# Redesigning an antibody Fv against a plasmid stabilization system protein

The target was a plasmid stabilization system protein from Pirellulales.

Target sequence: MSDRPLFIRPEAKQDLGEARAWYDQQQEGLGSEFLAKVYERFEEIEQSPQHYAAGYHGVRAANVDRFPYIVRFAEINSRIEVIAVHHGSRNPSEWRRRAGN

Starting heavy (HC) and light (LC) chains, each numbered sequentially: VH: EVQLQQSGPELVKPGASVKVSCKASGYTSSRYYIYWVKQSHGKSLEWIGYIQFQDGETSYNQKFKGKATLTVDKSSSTAFMHLNSLTSEDSAVYYCARGTFRFRGTLSYWGQGTSVTVSS VL: DIVLTQSPASLAVSLGQRATISCKASQSSHSQGLTRFNWYQQKPGQPPKLLIYAAEIRESAIPARFSGSGSGTDFTLNIHPVQEEDAATYYCQQRISGGLTFGGGTKLEIK

A model of the two together, with the target as the first chain:
């Protein structure tokens, strides 16, 4: 497989930190469980990004197991960029604005 | 529960060979990697190589090419590491360890270690 | 080759205080993305035990007093509050192309 590294944009990294902190406030250790499921998805995305259907501006979506979060990513500049990791109920305009960049 | 059981301690003379075994149990999948790690007394951990259990695919640390040979026996669920032409610098504890297929290189399960002592 | 340099080589920390262990990778321009960086604890006579993977994710059953952070070439393990059972040697580890590299270790002692 060609080596196309997965890059997490700073905004997506911040998304992860906020979600982890929120889940830890709900139950000790829950934030770590959340990150584990997100990182499992990141590994699968890196291996097979085309497994996930593309939509708005070529951005693909992958669900996070057990948690109501969605990973938004696209192939940009010969790498896979994670644009957002957001709760499924959030206003889509937030990640769509990032995809315009 | 995943368990890795290694063969017992080895005391050998310089120039000899040794074969260390690592028997895996508690698995529900045959797709995993077994890593081998050397730890000399008072020194850090050194990665030796890995073997993919299902198809025998191997990768070696350049430092250990020609020294170590990794194989598997699927019928016994056992991985093996053969060390040849032993010198006192090969005296160490040798570990087998396993990660999941998705998190390759993250060593969640470790064998108890096999002490190899090369007496001059 | 990537070399992982841990600091300090040893430290002594009073019960209940914070222990901070640093690990620096020799290649700063390596990964542009997800870091596969791990921390292990090893007590005498035992194999290493995975504490933290992916720089910041605690392994199952690891207490919350262990935390990892960092990106790029600079990574940190924090232990707060330190307990007597935390006396051990700690190793960082990074997955590199096709293999693994380990740091030199940091010995933590309880004063």
């Amino acid at each position: 497989m060609s080596d196309r590294p997965l890059f997490i944009r700073p905004e997506a990294k911040q998304d992860l930190g906020e979600a982890r902190a929120w889940y830890d406030q709900q139950q000790e250790g829950l934030g770590s469980e959340f990150l584990a499921k997100v990182y499992e998805r990141f590994e699968e995305i890196e291996q097979s990004p085309q497994h996930y259907a593309a939509g708005y501006h070529g951005v693909r979506a992958a669900n996070v197991d057990r948690f109501p979060y969605i990973v938004r990513f696209a192939e940009i500049n010969s790498r896979i960029e994670v644009i957002a990791v957001h709760h499924g109920s959030r206003n889509p305009s937030e990640w769509r604005r990032r995809a315009g960049n | 529960e995943v368990q890795l059981q290694q063969s017992g301690p080895e005391l050998v003379k310089p120039g000899a060979s040794v074969k260390v075994s690592c028997k895996a149990s508690g698995y529900t999948s045959s797709r995993y990697y077994i890593y081998w790690v050397k730890q000399s007394h008072g020194k850090s951990l050194e990665w030796i190589g890995y073997i993919q259990f299902q198809d025998g695919e191997t990768s070696y640390n350049q430092k250990f090419k020609g020294k170590a040979t990794l194989t598997v026996d699927k019928s016994s669920s056992t991985a093996f590491m053969h060390l040849n032409s032993l010198t006192s610098e090969d005296s160490a504890v040798y570990y087998c360890a396993r990660g999941t297929f998705r998190f390759r290189g993250t060593l969640s399960y470790w064998g108890q270690g096999t002490s190899v002592t090369v007496s001059s | 080759d990537i070399v992982l340099t841990q600091s300090p080589a040893s430290l002594a920390v009073s019960l209940g205080q914070r222990a901070t262990i640093s690990c620096k990778a020799s290649q700063s321009s390596h990964s542009q993305g997800l870091t596969r960086f791990n921390w292990y604890q090893q007590k005498p006579g035992q194999p290493p035990k995975l504490l933290i993977y992916a720089a910041e994710i605690r392994e199952s059953a690891i207490p919350a007093r262990f935390s990892g952070s960092g990106s790029g070439t600079d990574f940190t393990l924090n232990i707060h509050p330190v307990q007597e059972e935390d006396a051990a040697t700690y190793y960082c580890q990074q997955r590199i192309s096709g293999g693994l590299t380990f740091g030199g270790g940091t010995k933590l002692e309880i004063k």

All structures and effects on binding described here came from a predictive model, not from laboratory measurement.

## Candidate 1

Against the starting design, LC Leu34 to Phe with LC Ile57 to Leu was predicted to make a better binder. The starting Fv had no reliable placement on the target. Now LC Phe34 nestled among target Leu6, Ile8, Tyr39, Phe42 and Glu43, while LC Leu57 lay against target Ser32, Leu35, Ala36 and Tyr39. Covering this largely hydrophobic surface probably helped, though neither replacement was tested alone. The pair became the current lead.

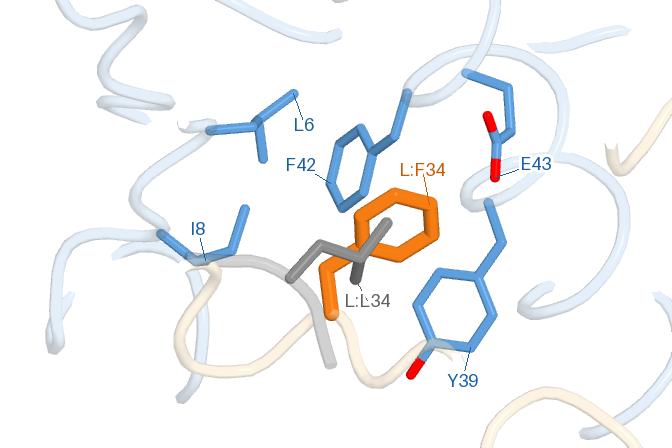
LC Leu34 (gray) to Phe (orange), with target Leu6, Ile8, Tyr39, Phe42 and Glu43 (blue). The close-ups each come from a single predicted structure, whose polar contacts are dashed; the description keeps to bonds found in a majority of the models.

## Candidate 2

Under LC Leu57 to Phe, the modelled interface became far weaker. The leucine had rested on the target helix around Leu35 and Ala36, whereas the variant found no dependable binding position. The rigid ring may have been too bulky there, and leucine stayed.

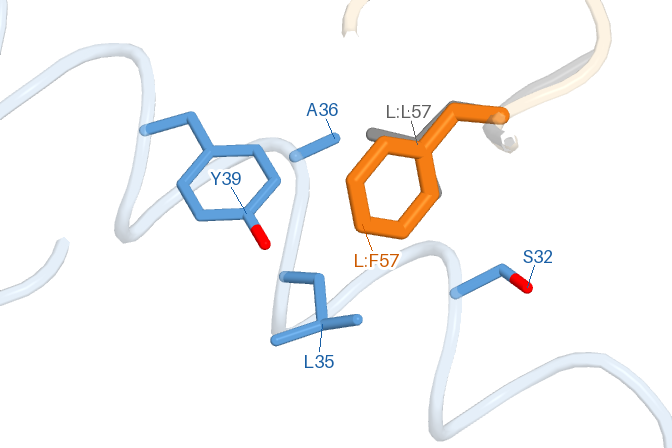
LC Leu57 to Phe, overlaid on the earlier pose, with target Ser32, Leu35, Ala36 and Tyr39.

## Candidate 3

HC Ile34 to Met with LC Gly98 to Ser was expected to leave affinity about the same. Neither side chain at HC 34 engaged the target, and LC Ser98 added only a glancing touch on target Asp3. Neither replacement was kept.

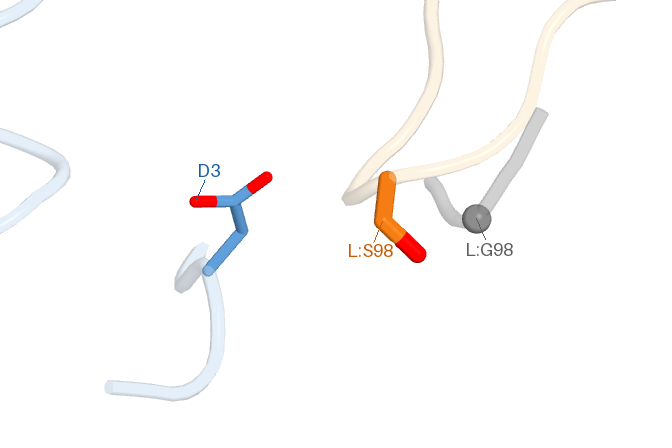
LC Gly98 to Ser, with target Asp3.

## Candidate 4

Against the current lead, LC Ser97 to Gly was predicted to leave binding essentially unchanged. The serine had only grazed target Asp3, so losing that contact apparently cost little. The lead stood.

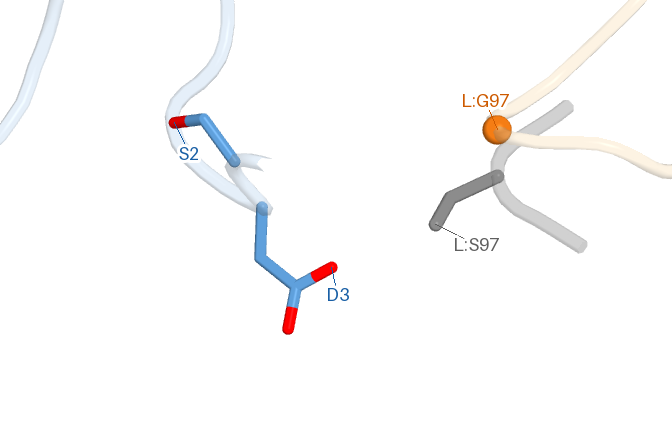
LC Ser97 to Gly, with target Ser2 and Asp3.

## Candidate 5

Under LC Arg36 to Ile with LC Ser97 to Gly, the computed interface became stronger. LC 36 traded salt bridges to target Glu43 and Glu46 for packing against target Tyr39, while LC Gly97 made only light contacts. The Fv shifted, and LC Leu57 left target Leu35 and Tyr39. HC Tyr50 and Ser59 gained hydrogen bonds to target Asp3, as did HC Glu57 to target Ser2.

Because the glycine alone had been neutral, the isoleucine probably drove the gain, perhaps by letting the whole Fv settle differently. Both replacements entered the lead.

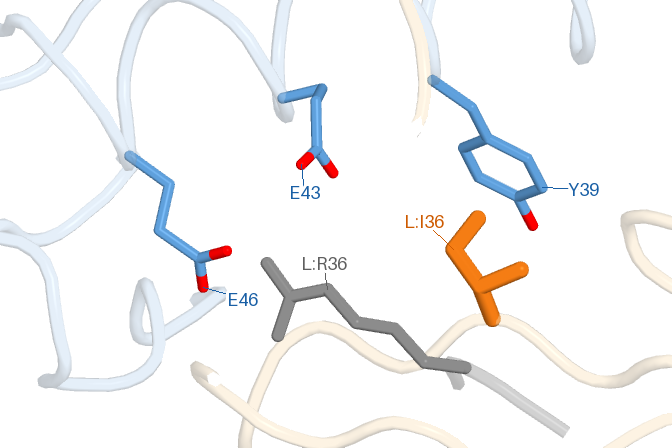
LC Arg36 to Ile, with target Tyr39, Glu43 and Glu46.

## Candidate 6

LC Phe34 to Lys with LC Gly99 to Ile was expected to lower affinity sharply. The phenylalanine had filled a hydrophobic patch and shared a backbone hydrogen bond with target Leu6, while the glycine had no lasting contact. No credible complex emerged, plausibly because burying a charged lysine is costly, although the isoleucine could also have distorted its loop. Both were discarded.

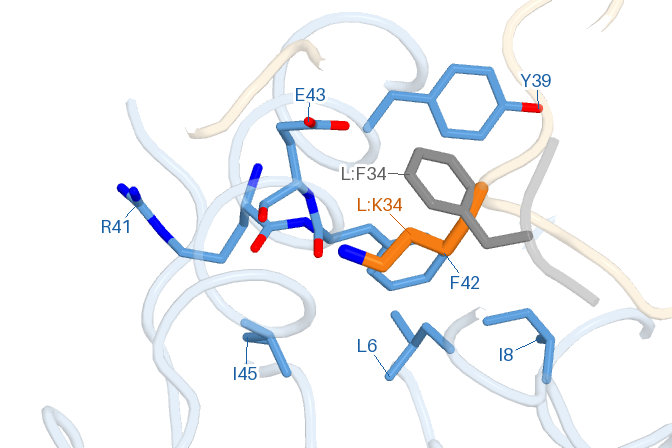
LC Phe34 to Lys, overlaid on the earlier pose, with target Leu6, Ile8, Tyr39 and Phe42.

## Candidate 7

Against the current lead, HC Arg31 to Ile with LC Gly97 to Pro was predicted to make a poorer binder. HC 31 lost faint contacts with target Ser2 and Gln47, and LC Pro97 brushed only target Asp3. Although LC Leu57 regained target Tyr39, the HC hydrogen bonds acquired in candidate 5 disappeared. Proline's constrained backbone may have disturbed that region. The pair was dropped.

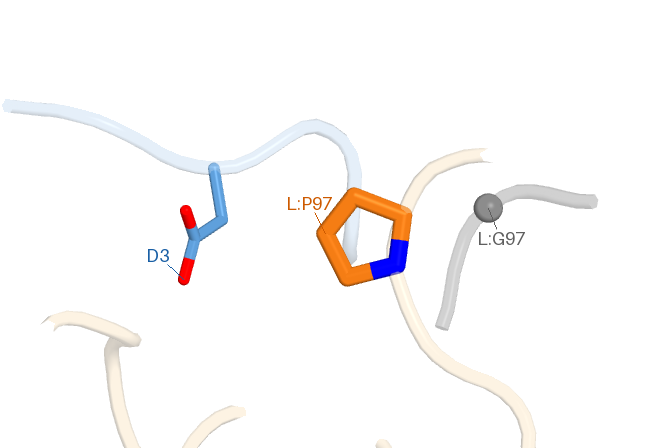
LC Gly97 to Pro, with the earlier binder overlaid on the new pose beside target Asp3.

## Candidate 8

Under HC Tyr33 to Arg with HC Tyr50 to Ile, the modelled interface became weaker. HC Arg33 turned a slight contact with target Gln47 into a hydrogen bond, but isoleucine lacked a hydroxyl to bond with target Asp3. HC Glu57 and Ser59 also lost their bonds to target Ser2 and Asp3. These losses seemingly outweighed the gain, and both tyrosines stayed.

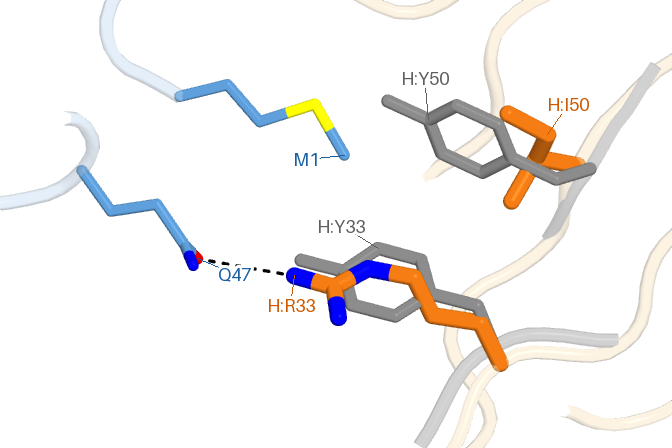
HC Tyr33 to Arg and Tyr50 to Ile, with the earlier binder overlaid on the new pose beside target Met1 and Gln47.

## Candidate 9

HC Tyr50 to Ser with HC Arg104 to Asn was expected to reduce affinity greatly. The arginine had formed salt bridges with target Glu43 and Glu46, bonded to the backbone of target Ser2 and leaned on target Gln47. The tyrosine had held target Asp3. The variant could not be placed reliably and was rejected. A short, neutral asparagine probably suited the acidic patch poorly, though either replacement could have contributed.

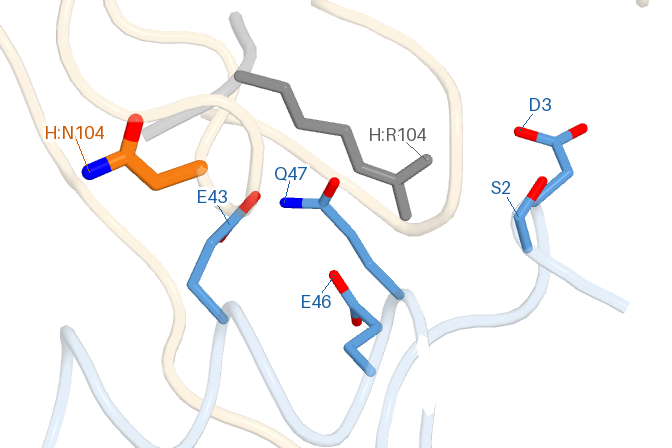
HC Arg104 to Asn, overlaid on the earlier pose, with target Ser2, Glu43, Glu46 and Gln47.

## Candidate 10

Against the current lead, LC Ile36 to Val with LC Ile96 to Asn was predicted to give a poorer binder. The smaller valine lost target Tyr39 and merely skimmed target Glu43, while LC Asn96 still lay against target Pro5. HC Phe103 gained packing on target Glu43, but HC Arg104 lost hydrogen bonds to target Ser2 and Glu43. Reduced hydrophobic bulk may have loosened the fit. Both isoleucines stayed.

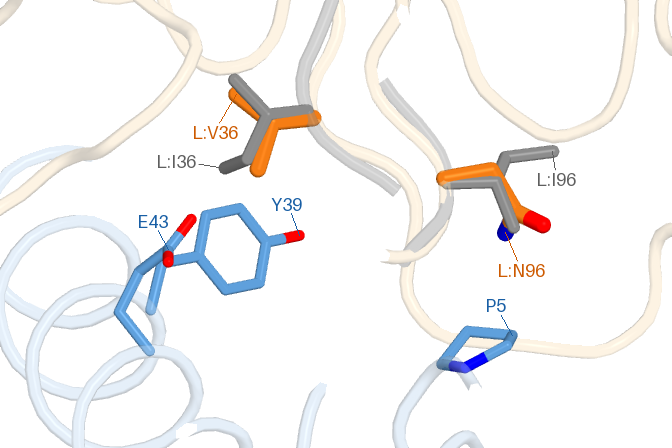
LC Ile96 to Asn and Ile36 to Val, with target Pro5, Tyr39 and Glu43.

## Candidate 11

Under HC Arg104 to Asn with LC Arg95 to Tyr, the predicted interface became much weaker. Both arginines had paired with target Glu43 and Glu46, and the variant had no convincing docked position. Removing both positive charges probably left those carboxylates without partners. The lead was retained.

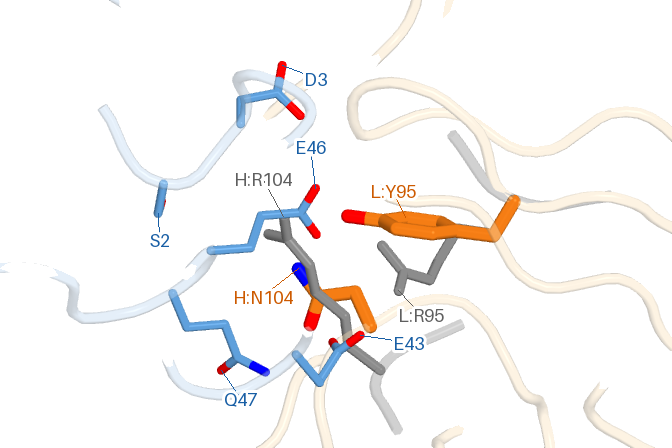
HC Arg104 to Asn and LC Arg95 to Tyr, overlaid on the earlier pose, with target Glu43, Glu46 and Gln47.

## Candidate 12

LC Gly33 to Glu with LC Arg95 to Ala was expected to lower affinity steeply. Alanine could not reproduce the salt bridges to target Glu43 and Glu46, and glutamate put a charge where glycine had skimmed target Leu6. Either could explain why no trustworthy complex formed, and neither was kept.

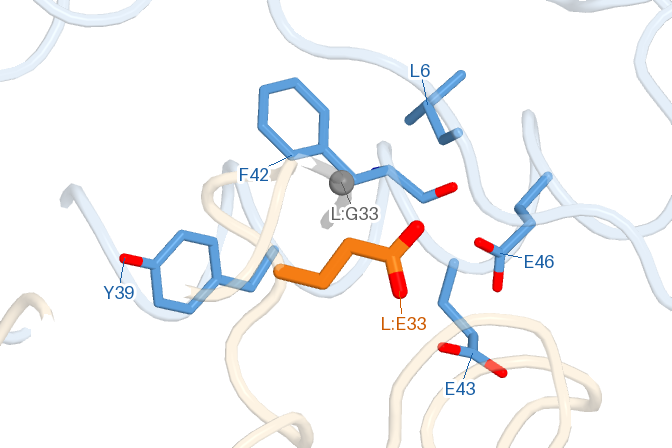
LC Gly33 to Glu, overlaid on the earlier pose, with target Leu6, Tyr39, Phe42, Glu43 and Glu46.

## Candidate 13

Against the current lead, HC Arg104 to Ser with LC Ala54 to Leu was predicted to make a far poorer binder. Its placement became uncertain. Serine removed a charge facing the target's glutamates, while leucine may have crowded target Tyr39, where alanine had fitted. The pair was set aside.

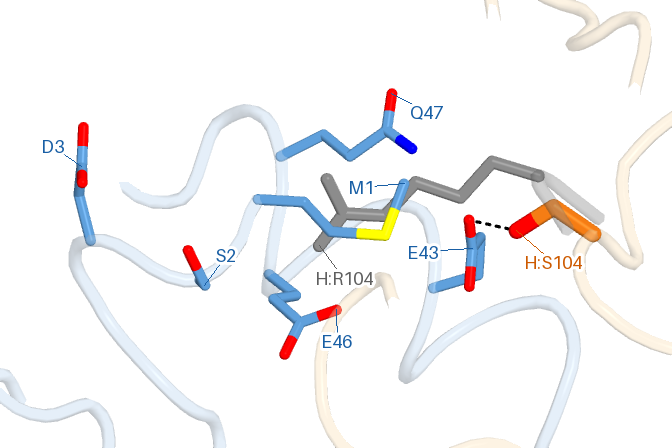
HC Arg104 to Ser, with target Ser2, Asp3, Glu43, Glu46 and Gln47.

## Candidate 14

Under HC Glu57 to Asn with LC Gly97 to Met, the computed interface became weaker. Methionine packed against target Pro5, which glycine had only brushed, but HC 57 lost its hydrogen bond to target Ser2. HC Ser59 and Arg104 also lost bonds to the target's N-terminus, and LC Phe34 slipped off target Ile8. The new packing apparently could not compensate, and the lead stood.

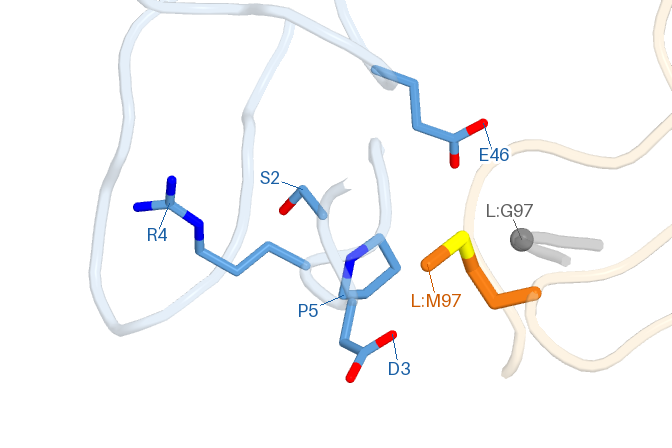
LC Gly97 to Met, with target Ser2, Asp3, Arg4, Pro5 and Glu46.

## Candidate 15

LC Gln32 to Gly with LC Gly98 to Ser was expected to leave affinity roughly intact. LC 32, previously unengaged, formed a backbone hydrogen bond with target Ile8. LC Ser98 bonded to target Asp3, but HC Tyr50 and Ser59 let go of it. Gains and losses seemed to cancel, and neither replacement was adopted.

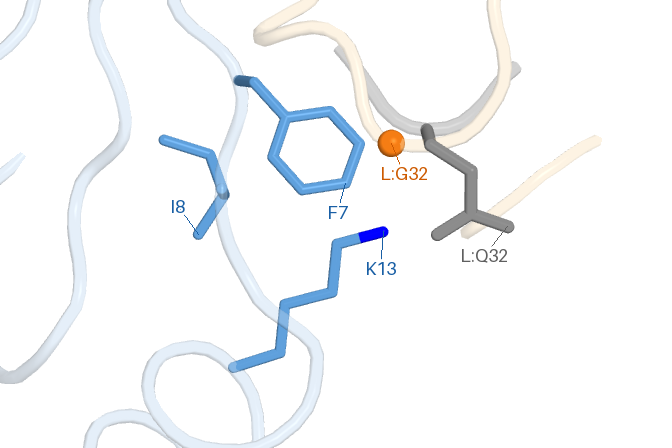
LC Gln32 to Gly, with target Phe7, Ile8 and Lys13.

## Candidate 16

Against the current lead, LC Gly33 to Ala was predicted to make a far better binder. Glycine had hardly reached target Leu6, whereas alanine sat against target Phe7, and neighbouring LC Gln32 gained a backbone hydrogen bond with target Ile8. The methyl group probably both added hydrophobic contact and steadied the loop alongside the target's backbone. This candidate became the lead.

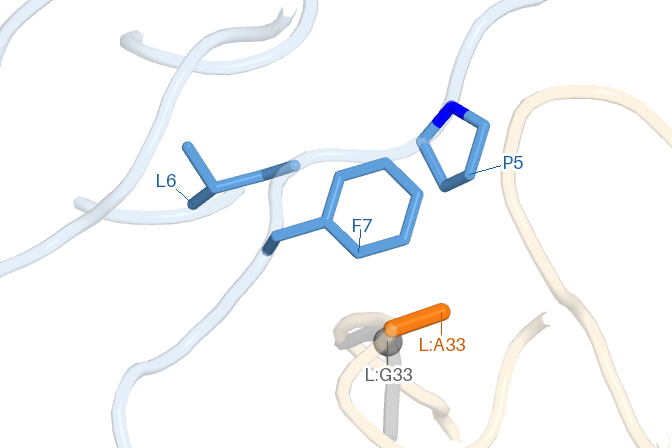
LC Gly33 to Ala, with target Pro5, Leu6 and Phe7.

## Candidate 17

Under LC Glu56 to Ile, the modelled interface became neither clearly stronger nor weaker. A salt bridge to target Arg20 and a hydrogen bond to target Ser32 gave way to packing on target Leu35. A close approach of like charges, HC Arg102 and target Lys37, also vanished. The exchange appeared even, and glutamate stayed.

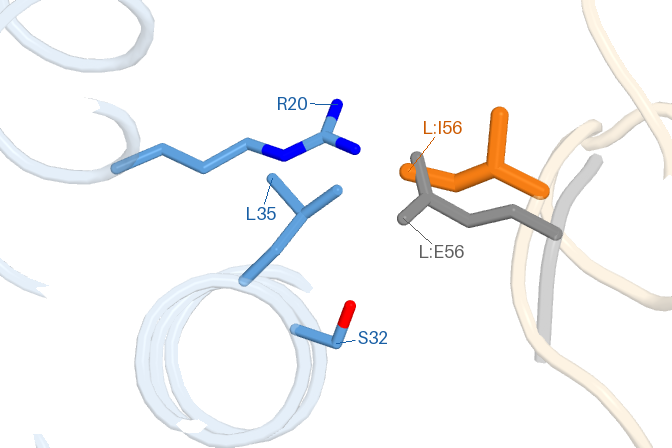
LC Glu56 to Ile, with target Arg20, Ser32 and Leu35.

## Candidate 18

HC Arg104 to Ser with LC Ile36 to Arg was expected to cut affinity severely. LC 36 went from grazing target Tyr39 to forming salt bridges with target Glu43 and Glu46, while HC Ser104 made only faint contacts. The Fv shifted, bringing HC Arg102 to target Glu44 but also near the like-charged target Arg41, and breaking HC hydrogen bonds to target Asp3 and Gln47. An arginine supplied from another position was apparently no substitute, and the pair was rejected.

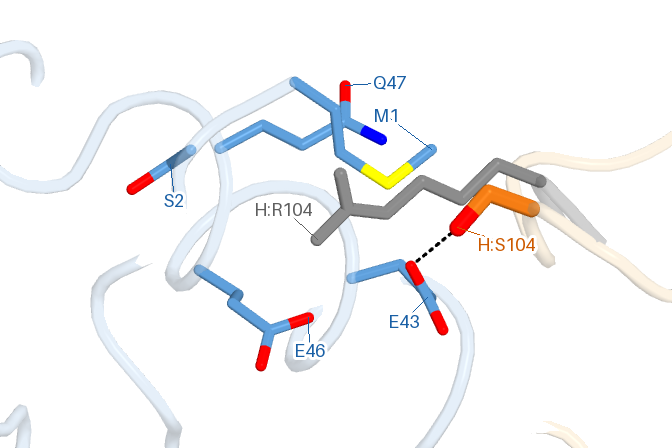
HC Arg104 to Ser, with target Met1, Ser2, Glu43, Glu46 and Gln47.

## The final design and what the predictions favored

Candidate 16 was best overall, with a confidently modelled interface and far better predicted binding than the start. It carried LC Gly33 to Ala, Leu34 to Phe, Arg36 to Ile, Ile57 to Leu and Ser97 to Gly.

Final sequence: VH: EVQLQQSGPELVKPGASVKVSCKASGYTSSRYYIYWVKQSHGKSLEWIGYIQFQDGETSYNQKFKGKATLTVDKSSSTAFMHLNSLTSEDSAVYYCARGTFRFRGTLSYWGQGTSVTVSS VL: DIVLTQSPASLAVSLGQRATISCKASQSSHSQAFTIFNWYQQKPGQPPKLLIYAAELRESAIPARFSGSGSGTDFTLNIHPVQEEDAATYYCQQRIGGGLTFGGGTKLEIK

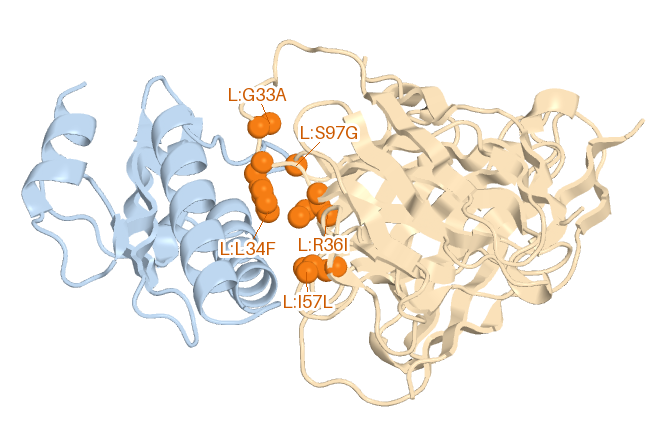
The final complex, with the target pale blue, the binder pale orange and replaced side chains as orange spheres.

The predictions favored closely fitted hydrophobic side chains against target Leu6 to Ile8 and the helix around target Tyr39: alanine at LC 33 and 54, phenylalanine at LC 34, isoleucine at LC 36 and leucine at LC 57. They also favored arginines at HC 104 and LC 95 facing target Glu43 and Glu46, and hydroxyl groups at HC 50 and 59 facing target Asp3. LC 56 accepted either glutamate or isoleucine.

The clearest thing to avoid was phenylalanine at LC 57. Paired replacements also argued against removing either central arginine, placing charge at LC 33 or 34, or putting bulkier residues at LC 54 or 97.